The target is the ribonuclease P protein component from Winkia: MVDPADFTTAIKGVRGATKQMVVHMSDQSDTSTLVGFIVPKKVFPHAVDRNLVKRRLRHLMASRLEQIEGRKVAIRVLPGIRGVSFHALEESLDLAIVKACKKVGQQ

The starting nanobody, numbered sequentially like the target: QLQLQESGPGLVKPSETLSLTCTVSGGSISSPDNDWGWIRQPPGKGLEWIGHIDYSGTPYYNPSLENRVTISVDTSKNQFSLKLSSVTAADTAVYYCARYKDSEELDTLSMVRGQGTLVTVSS

The two are predicted to dock like this:
């Protein structure tokens, strides 16, 4: 578990949302980048499903760290993520990131 | 508290090889969860990933640069390096070394970069 303060910093920042997820992004940046994943039991009651969606999102984010450089990011899944294809998940993530990035510095 | 420090010449002539070293302190370059890499930022532009090398020694390079890039590791010195051959003015940028960490146990991805070093390609 990374420092809980890092998750708090992301949550208090800006948000980019789709029906599938909310990307929380810290408004200030530094030399470290951190991505964490929040998959609530009320969205996925079974651990195997939570682990699967975490792995898919982690895989997608591994190639996107430069895009969010210097930010603390928390990705929270929403019920709309259930049953979506990998391609649909990728499109939703990219849209949520773009939305969050547009809001950086406007708060 | 991991620290990364870039070193190398700040001025390189066109057609020559850009060579940088990153010294790692506060952690071991041999750790199996870490990838070690290089990114750069040309003036007025965004960050560009150059490449990284995993703990097993396997390199991964940006396809746009791959024929000119070599990343290598010296575990005895806790260092890794970048060589970029046949440079032109387009390679002028601030260069950063970086540590990428994918922790499945912690469900996190992280990247830490150094402070950067400006490399100018000029005759």

All structures and binding effects here are computed predictions, which only experiments could confirm.

## Candidate 1: Y100R+L109W+M111Y

We begin in the nanobody's CDR3 loop with Y100R+L109W+M111Y, a large predicted loss. Originally, Y100 hydrogen-bonds to target E66, L109 nestles against target R58, M61, A62 and L65, and M111 touches target T33, L65 and E69. The variant cannot be placed reliably. Crowding is plausible, but we cannot blame any single change.

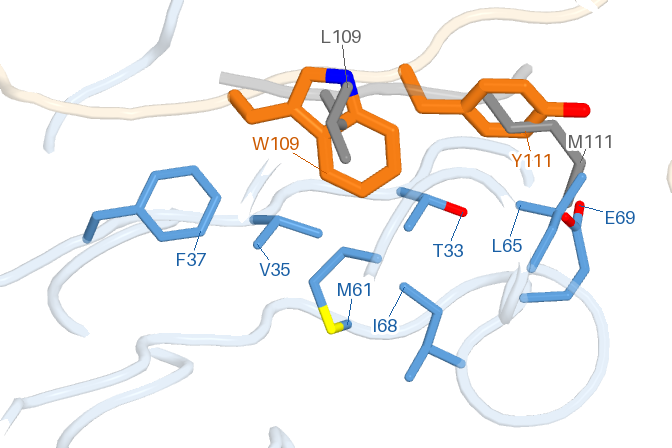
L109W+M111Y, with old side chains in gray, new ones in orange, and target residues including T33, M61, L65 and E69 in blue. The close-ups each come from a single predicted structure, whose polar contacts are dashed; the text counts only contacts that most of the models share.

## Candidate 2: L109G

L109G is predicted to bind more weakly than the starting design. Leucine makes a backbone hydrogen bond to target V35, on a strand, while its side chain rests on the neighbouring helix. With glycine, the binding arrangement becomes uncertain, probably because hydrophobic packing disappears and the loop loosens.

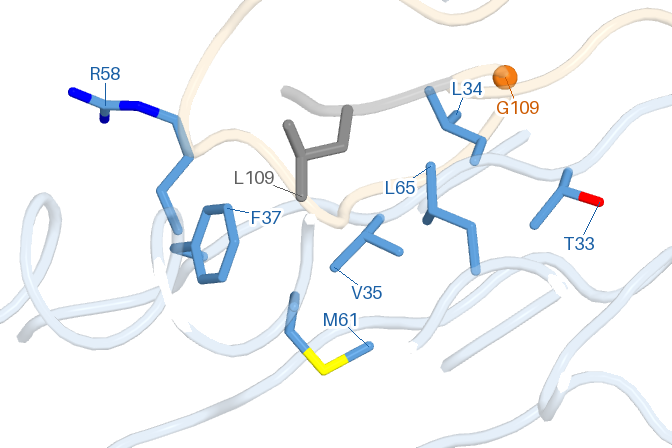
L109G, overlaid on the earlier design's pose, with target V35, R58, M61 and L65.

## Candidate 3: S110Q

With S110Q, in CDR3, the modelled interface improves, and this becomes the current lead. Both side chains touch target L34, though the longer glutamine may cover it better. Elsewhere, framework residue I39 gains contact with target E66.

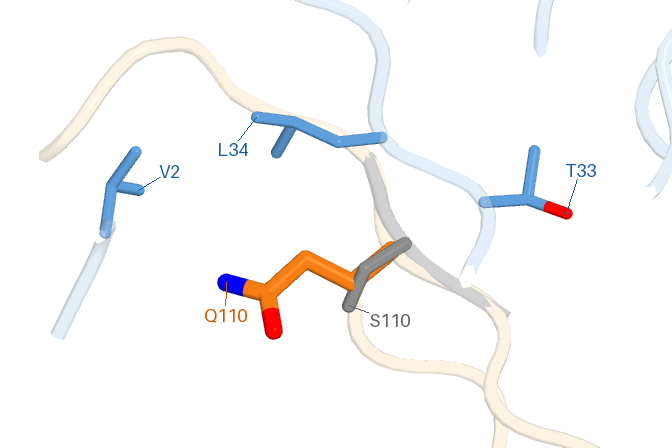
S110Q beside target V2, T33 and L34.

## Candidate 4: D107N

D107N underperforms badly in silico. This CDR3 aspartate forms salt bridges with target K54 and R58. Asparagine, similar in shape but neutral, touches target K54 and F37 and hydrogen-bonds to the latter's backbone, which apparently cannot replace the charge pairing. Binder Y100 also loses its packing against target E66.

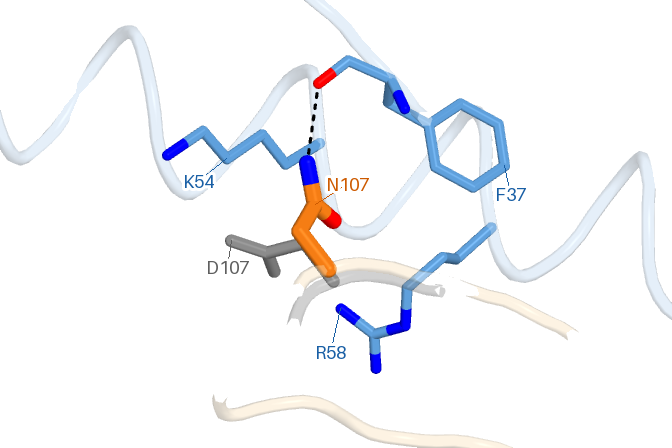
D107N with target F37, K54 and R58.

## Candidate 5: M111Y

M111Y alone is predicted to bind much more weakly than the current lead. Methionine pairs its backbone with target T33 and lies against target L65 and E69. With tyrosine, no dependable pose emerges. Perhaps a rigid ring fits poorly in this version of the interface.

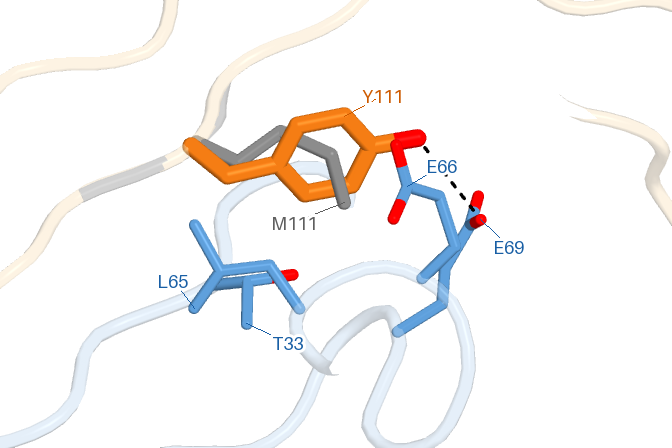
M111Y with target T33, L65, E66 and E69.

## Candidate 6: D35F+P59A+M111Y

D35F+P59A+M111Y brings a predicted gain, and all three changes join Q110 in the current lead. In CDR1, F35 reaches target A62, where aspartate had no lasting contact. Position 59, in CDR2, has no stable contact before or after. Y111 keeps methionine's contacts and adds a hydrogen bond to target E69.

The surroundings shift too. Binder L47, W49 and H52 gain contacts with target E66, S63 and A62, respectively, while Y100 lets go of target E66 and D107 loses its salt bridge to target R58. So the tyrosine that fails alone is accommodated in company. F35 may help by reseating the nanobody on the helix, but we cannot separate its effect from that of A59.

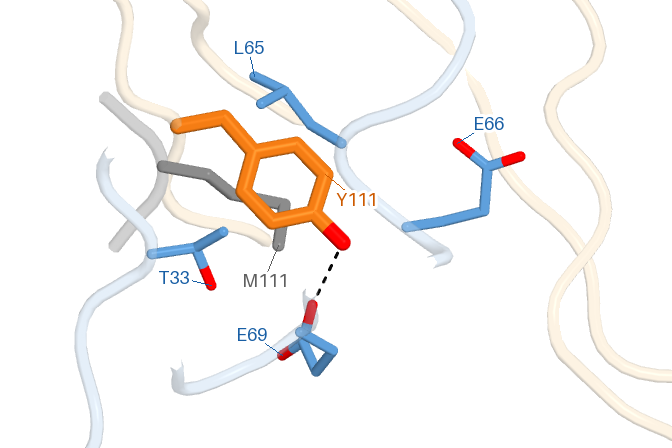
M111Y among target T33, L65, E66 and E69.

## Candidate 7: H52W+Y100R+Y111F

Under H52W+Y100R+Y111F, the modelled interface deteriorates sharply. In the current lead, CDR2's H52 touches target A62, Y100 touches target L65, and Y111 hydrogen-bonds to target E69. The changes add bulk, introduce a charge and remove a hydroxyl, respectively. Without a trustworthy pose, their effects remain entangled.

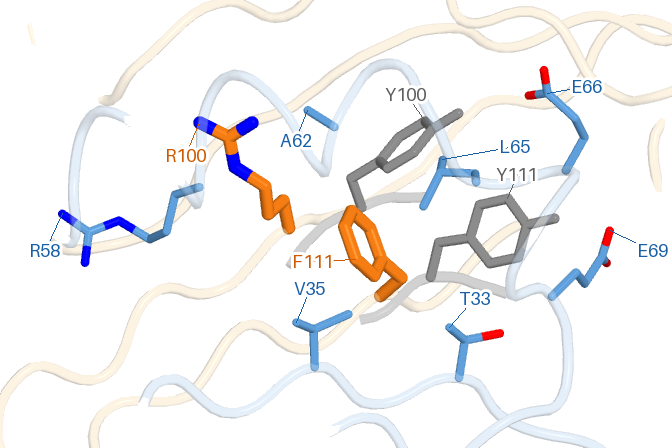
Y100R+Y111F with target residues including A62, L65, E66 and E69.

## Candidate 8: D107N

D107N, now on the updated lead, is again a large predicted loss. Asparagine preserves the backbone pairing with target F37 and adds a hydrogen bond there, but gives up the salt bridge to target K54. Charge seems to matter more here than extra contact.

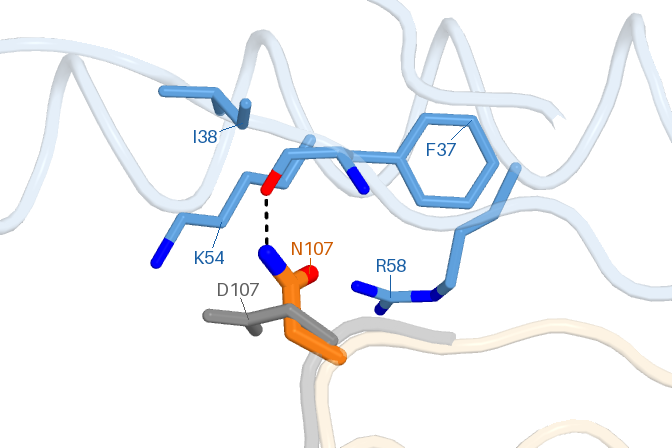
D107N near target F37, I38, K54 and R58.

## Candidate 9: F35L

With F35L, the nanobody is predicted to bind far more weakly. Phenylalanine leans on target A62, whereas the leucine variant has no convincing placement. Both are hydrophobic, so the ring's reach or flat shape may be what suits this small alanine.

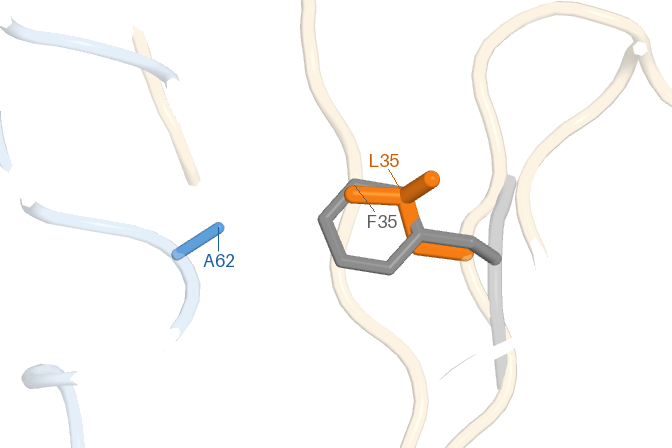
F35L beside target A62.

## Candidate 10: Y100I+D102E+D107A

Y100I+D102E+D107A, all in CDR3, underperforms in silico. I100 still touches target L65, and E102 retains the salt bridge to target R58. A107 keeps its backbone bond to target F37 but cannot pair charges with target K54. Binder H52 and L109 pick up target S63 and R58, respectively, while F35 leaves target A62. The missing charge is a reasonable suspect, though it is not isolated here.

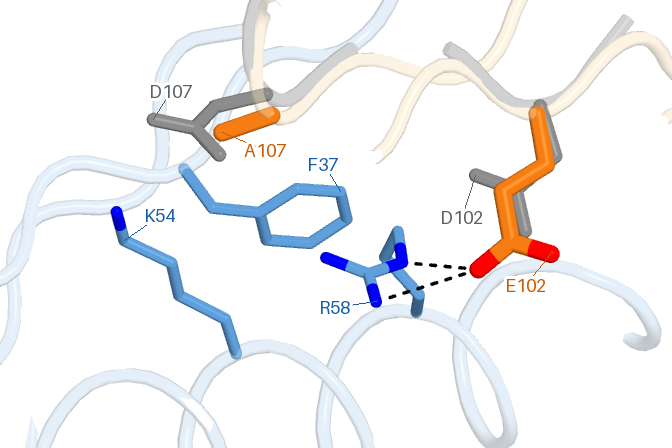
D102E+D107A with target F37, K54 and R58.

## Candidate 11: K101H+D107N+Y111K

K101H+D107N+Y111K gives a predicted loss. CDR3 position 101 makes no persistent contact either way. N107 gives up the salt bridge to target K54 and gains hydrogen bonds to target F37 and R58, while K111 forms salt bridges with target E66 and E69. Binder Y100 regains its hydrogen bond to target E66, but E104 and L109 lose packing on target R58 and V35, respectively. The new polar contacts apparently fall short of compensating.

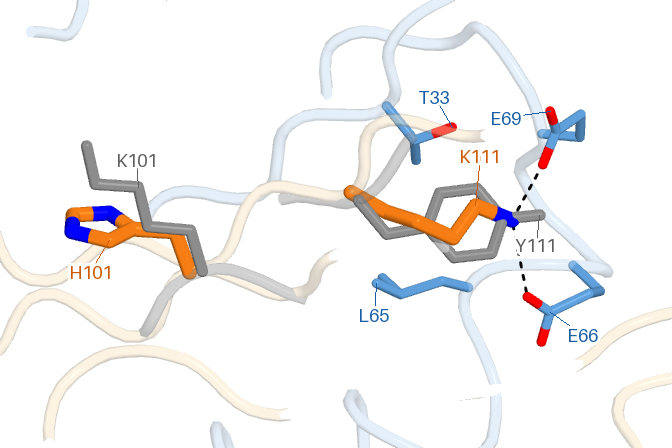
K101H+Y111K with target T33, L65, E66 and E69.

## Candidate 12: Y100M

Y100M makes the modelled interface deteriorate severely. Tyrosine rests against target L65, and with methionine the complex is too uncertain to read. A flexible chain may support this patch less well than a ring, although isoleucine keeps the contact in candidate 10.

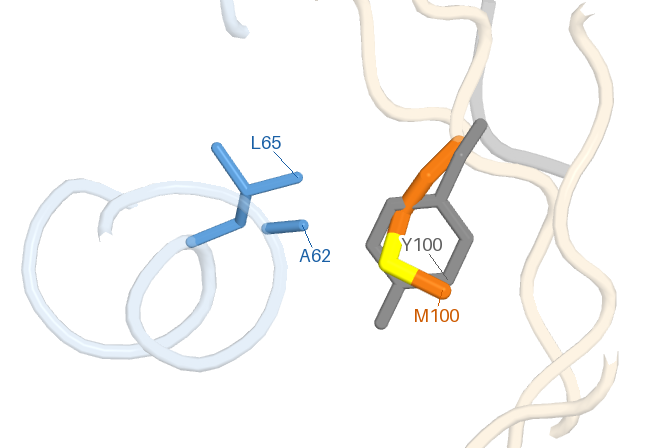
Y100M near target A62 and L65.

## Candidate 13: Y111S

For Y111S, the predicted loss is large, and no reliable pose remains. Serine keeps a hydroxyl but is probably too short to cover target T33 and L65 or reach target E69 as tyrosine does.

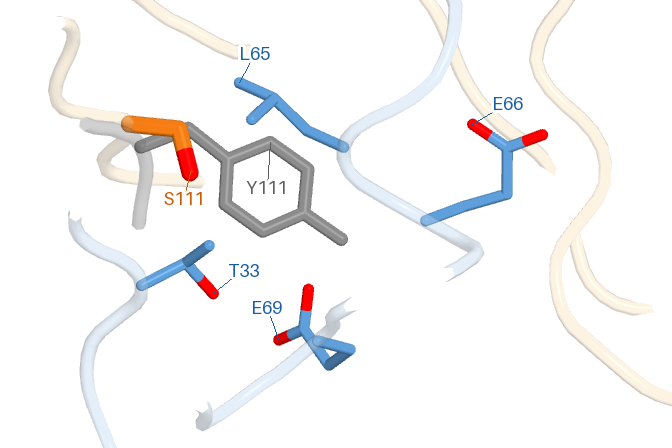
Y111S with target T33, L65, E66 and E69.

## Candidate 14: Y111K

Y111K by itself greatly underperforms in silico. Lysine keeps the backbone bond to target T33 and forms salt bridges with target E66 and E69. However, it loses packing on T33, and binder F35, W49 and H52 lose their contacts with target A62 and S63. Matching charges seems a poor trade for that packing. Oddly, candidate 11 contains both this change and D107N yet suffers less than either alone, so these effects do not simply add.

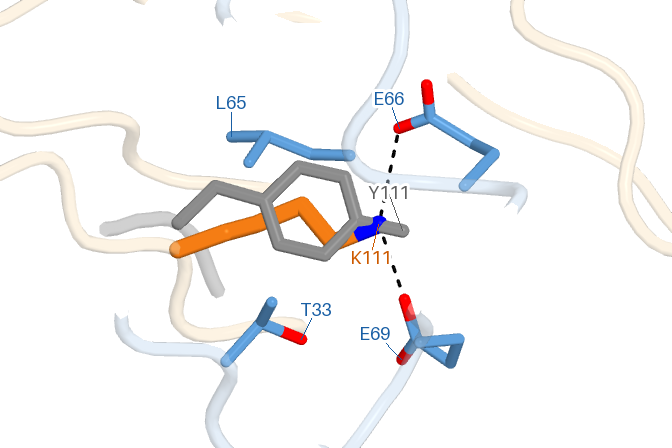
Y111K among target T33, L65, E66 and E69.

## Candidate 15: Y100L+L106W+Q110N

Y100L+L106W+Q110N is predicted to bind much more weakly. In the current lead, these CDR3 positions touch target L65, V2 and L34, respectively. Shrinking two side chains and enlarging the other leaves the binding geometry unresolved, with no identifiable culprit.

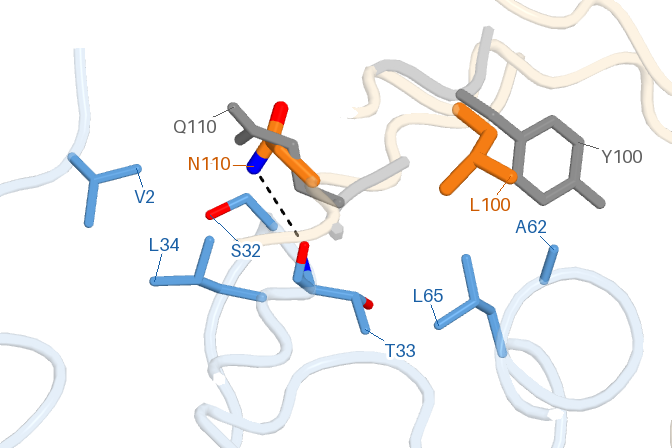
Y100L+Q110N with target residues including V2, L34, A62 and L65.

## Candidate 16: D54S

D54S, in CDR2, is predicted to bind more tightly and is carried forward. Neither aspartate nor serine makes sustained contact with the target, so the contacts do not explain the gain.

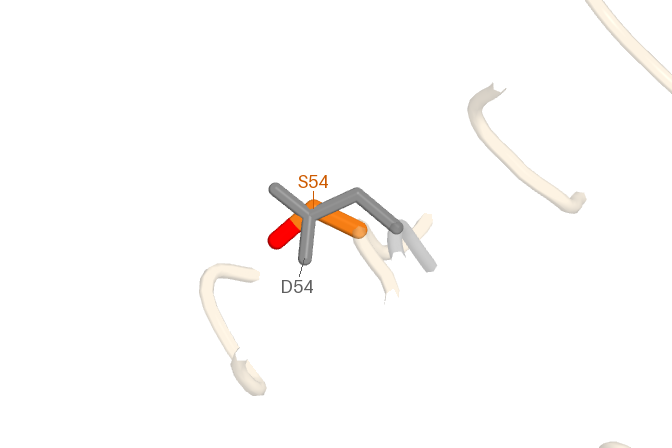
D54S, with no target residue close enough to be drawn.

## What this target wants

The best design is D35F+D54S+P59A+S110Q+M111Y: QLQLQESGPGLVKPSETLSLTCTVSGGSISSPDNFWGWIRQPPGKGLEWIGHISYSGTAYYNPSLENRVTISVDTSKNQFSLKLSSVTAADTAVYYCARYKDSEELDTLQYVRGQGTLVTVSS

It far outperforms the starting nanobody in silico, with moderate confidence in its modelled interface.

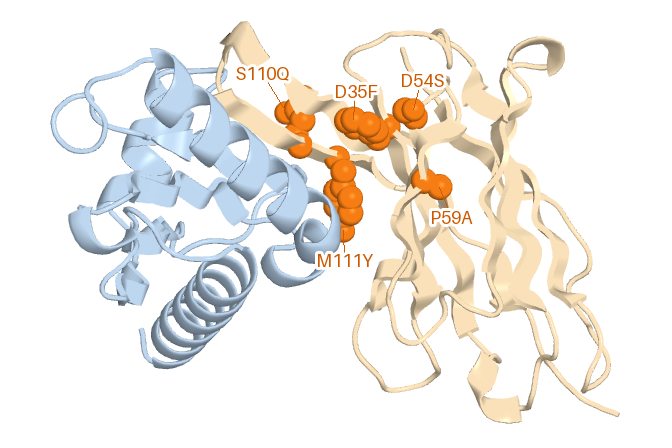
The whole final complex, with the target in pale blue, the binder in pale orange and the changed side chains as orange spheres.

The predictions favor a CDR3 whose backbone at 107, 109 and 111 pairs with target F37, V35 and T33, while its side chains engage the adjacent helix. Toward target K54 and R58, they favor negative charge: aspartate at binder 107, with an acidic residue at 102 alongside. Around target M61, A62 and L65, they favor hydrophobic packing from binder L109 and Y100. Glutamine is preferred to serine at binder 110, against target L34.

Tyrosine at binder 111 offers both packing and a hydrogen bond to target E69, but is favored only in designs also carrying F35 and A59. Phenylalanine beats leucine at binder 35, although its contact with target A62 does not persist in the final model. Serine at binder 54 is favored for reasons that remain unclear.

The predictions argue against neutralizing binder D107, stripping the side chain from L109, swapping Y100 for methionine, or putting serine or lysine at 111. Above all, they favor judging each change in context, since a new hydrogen bond or salt bridge can come with a worse modelled interface overall.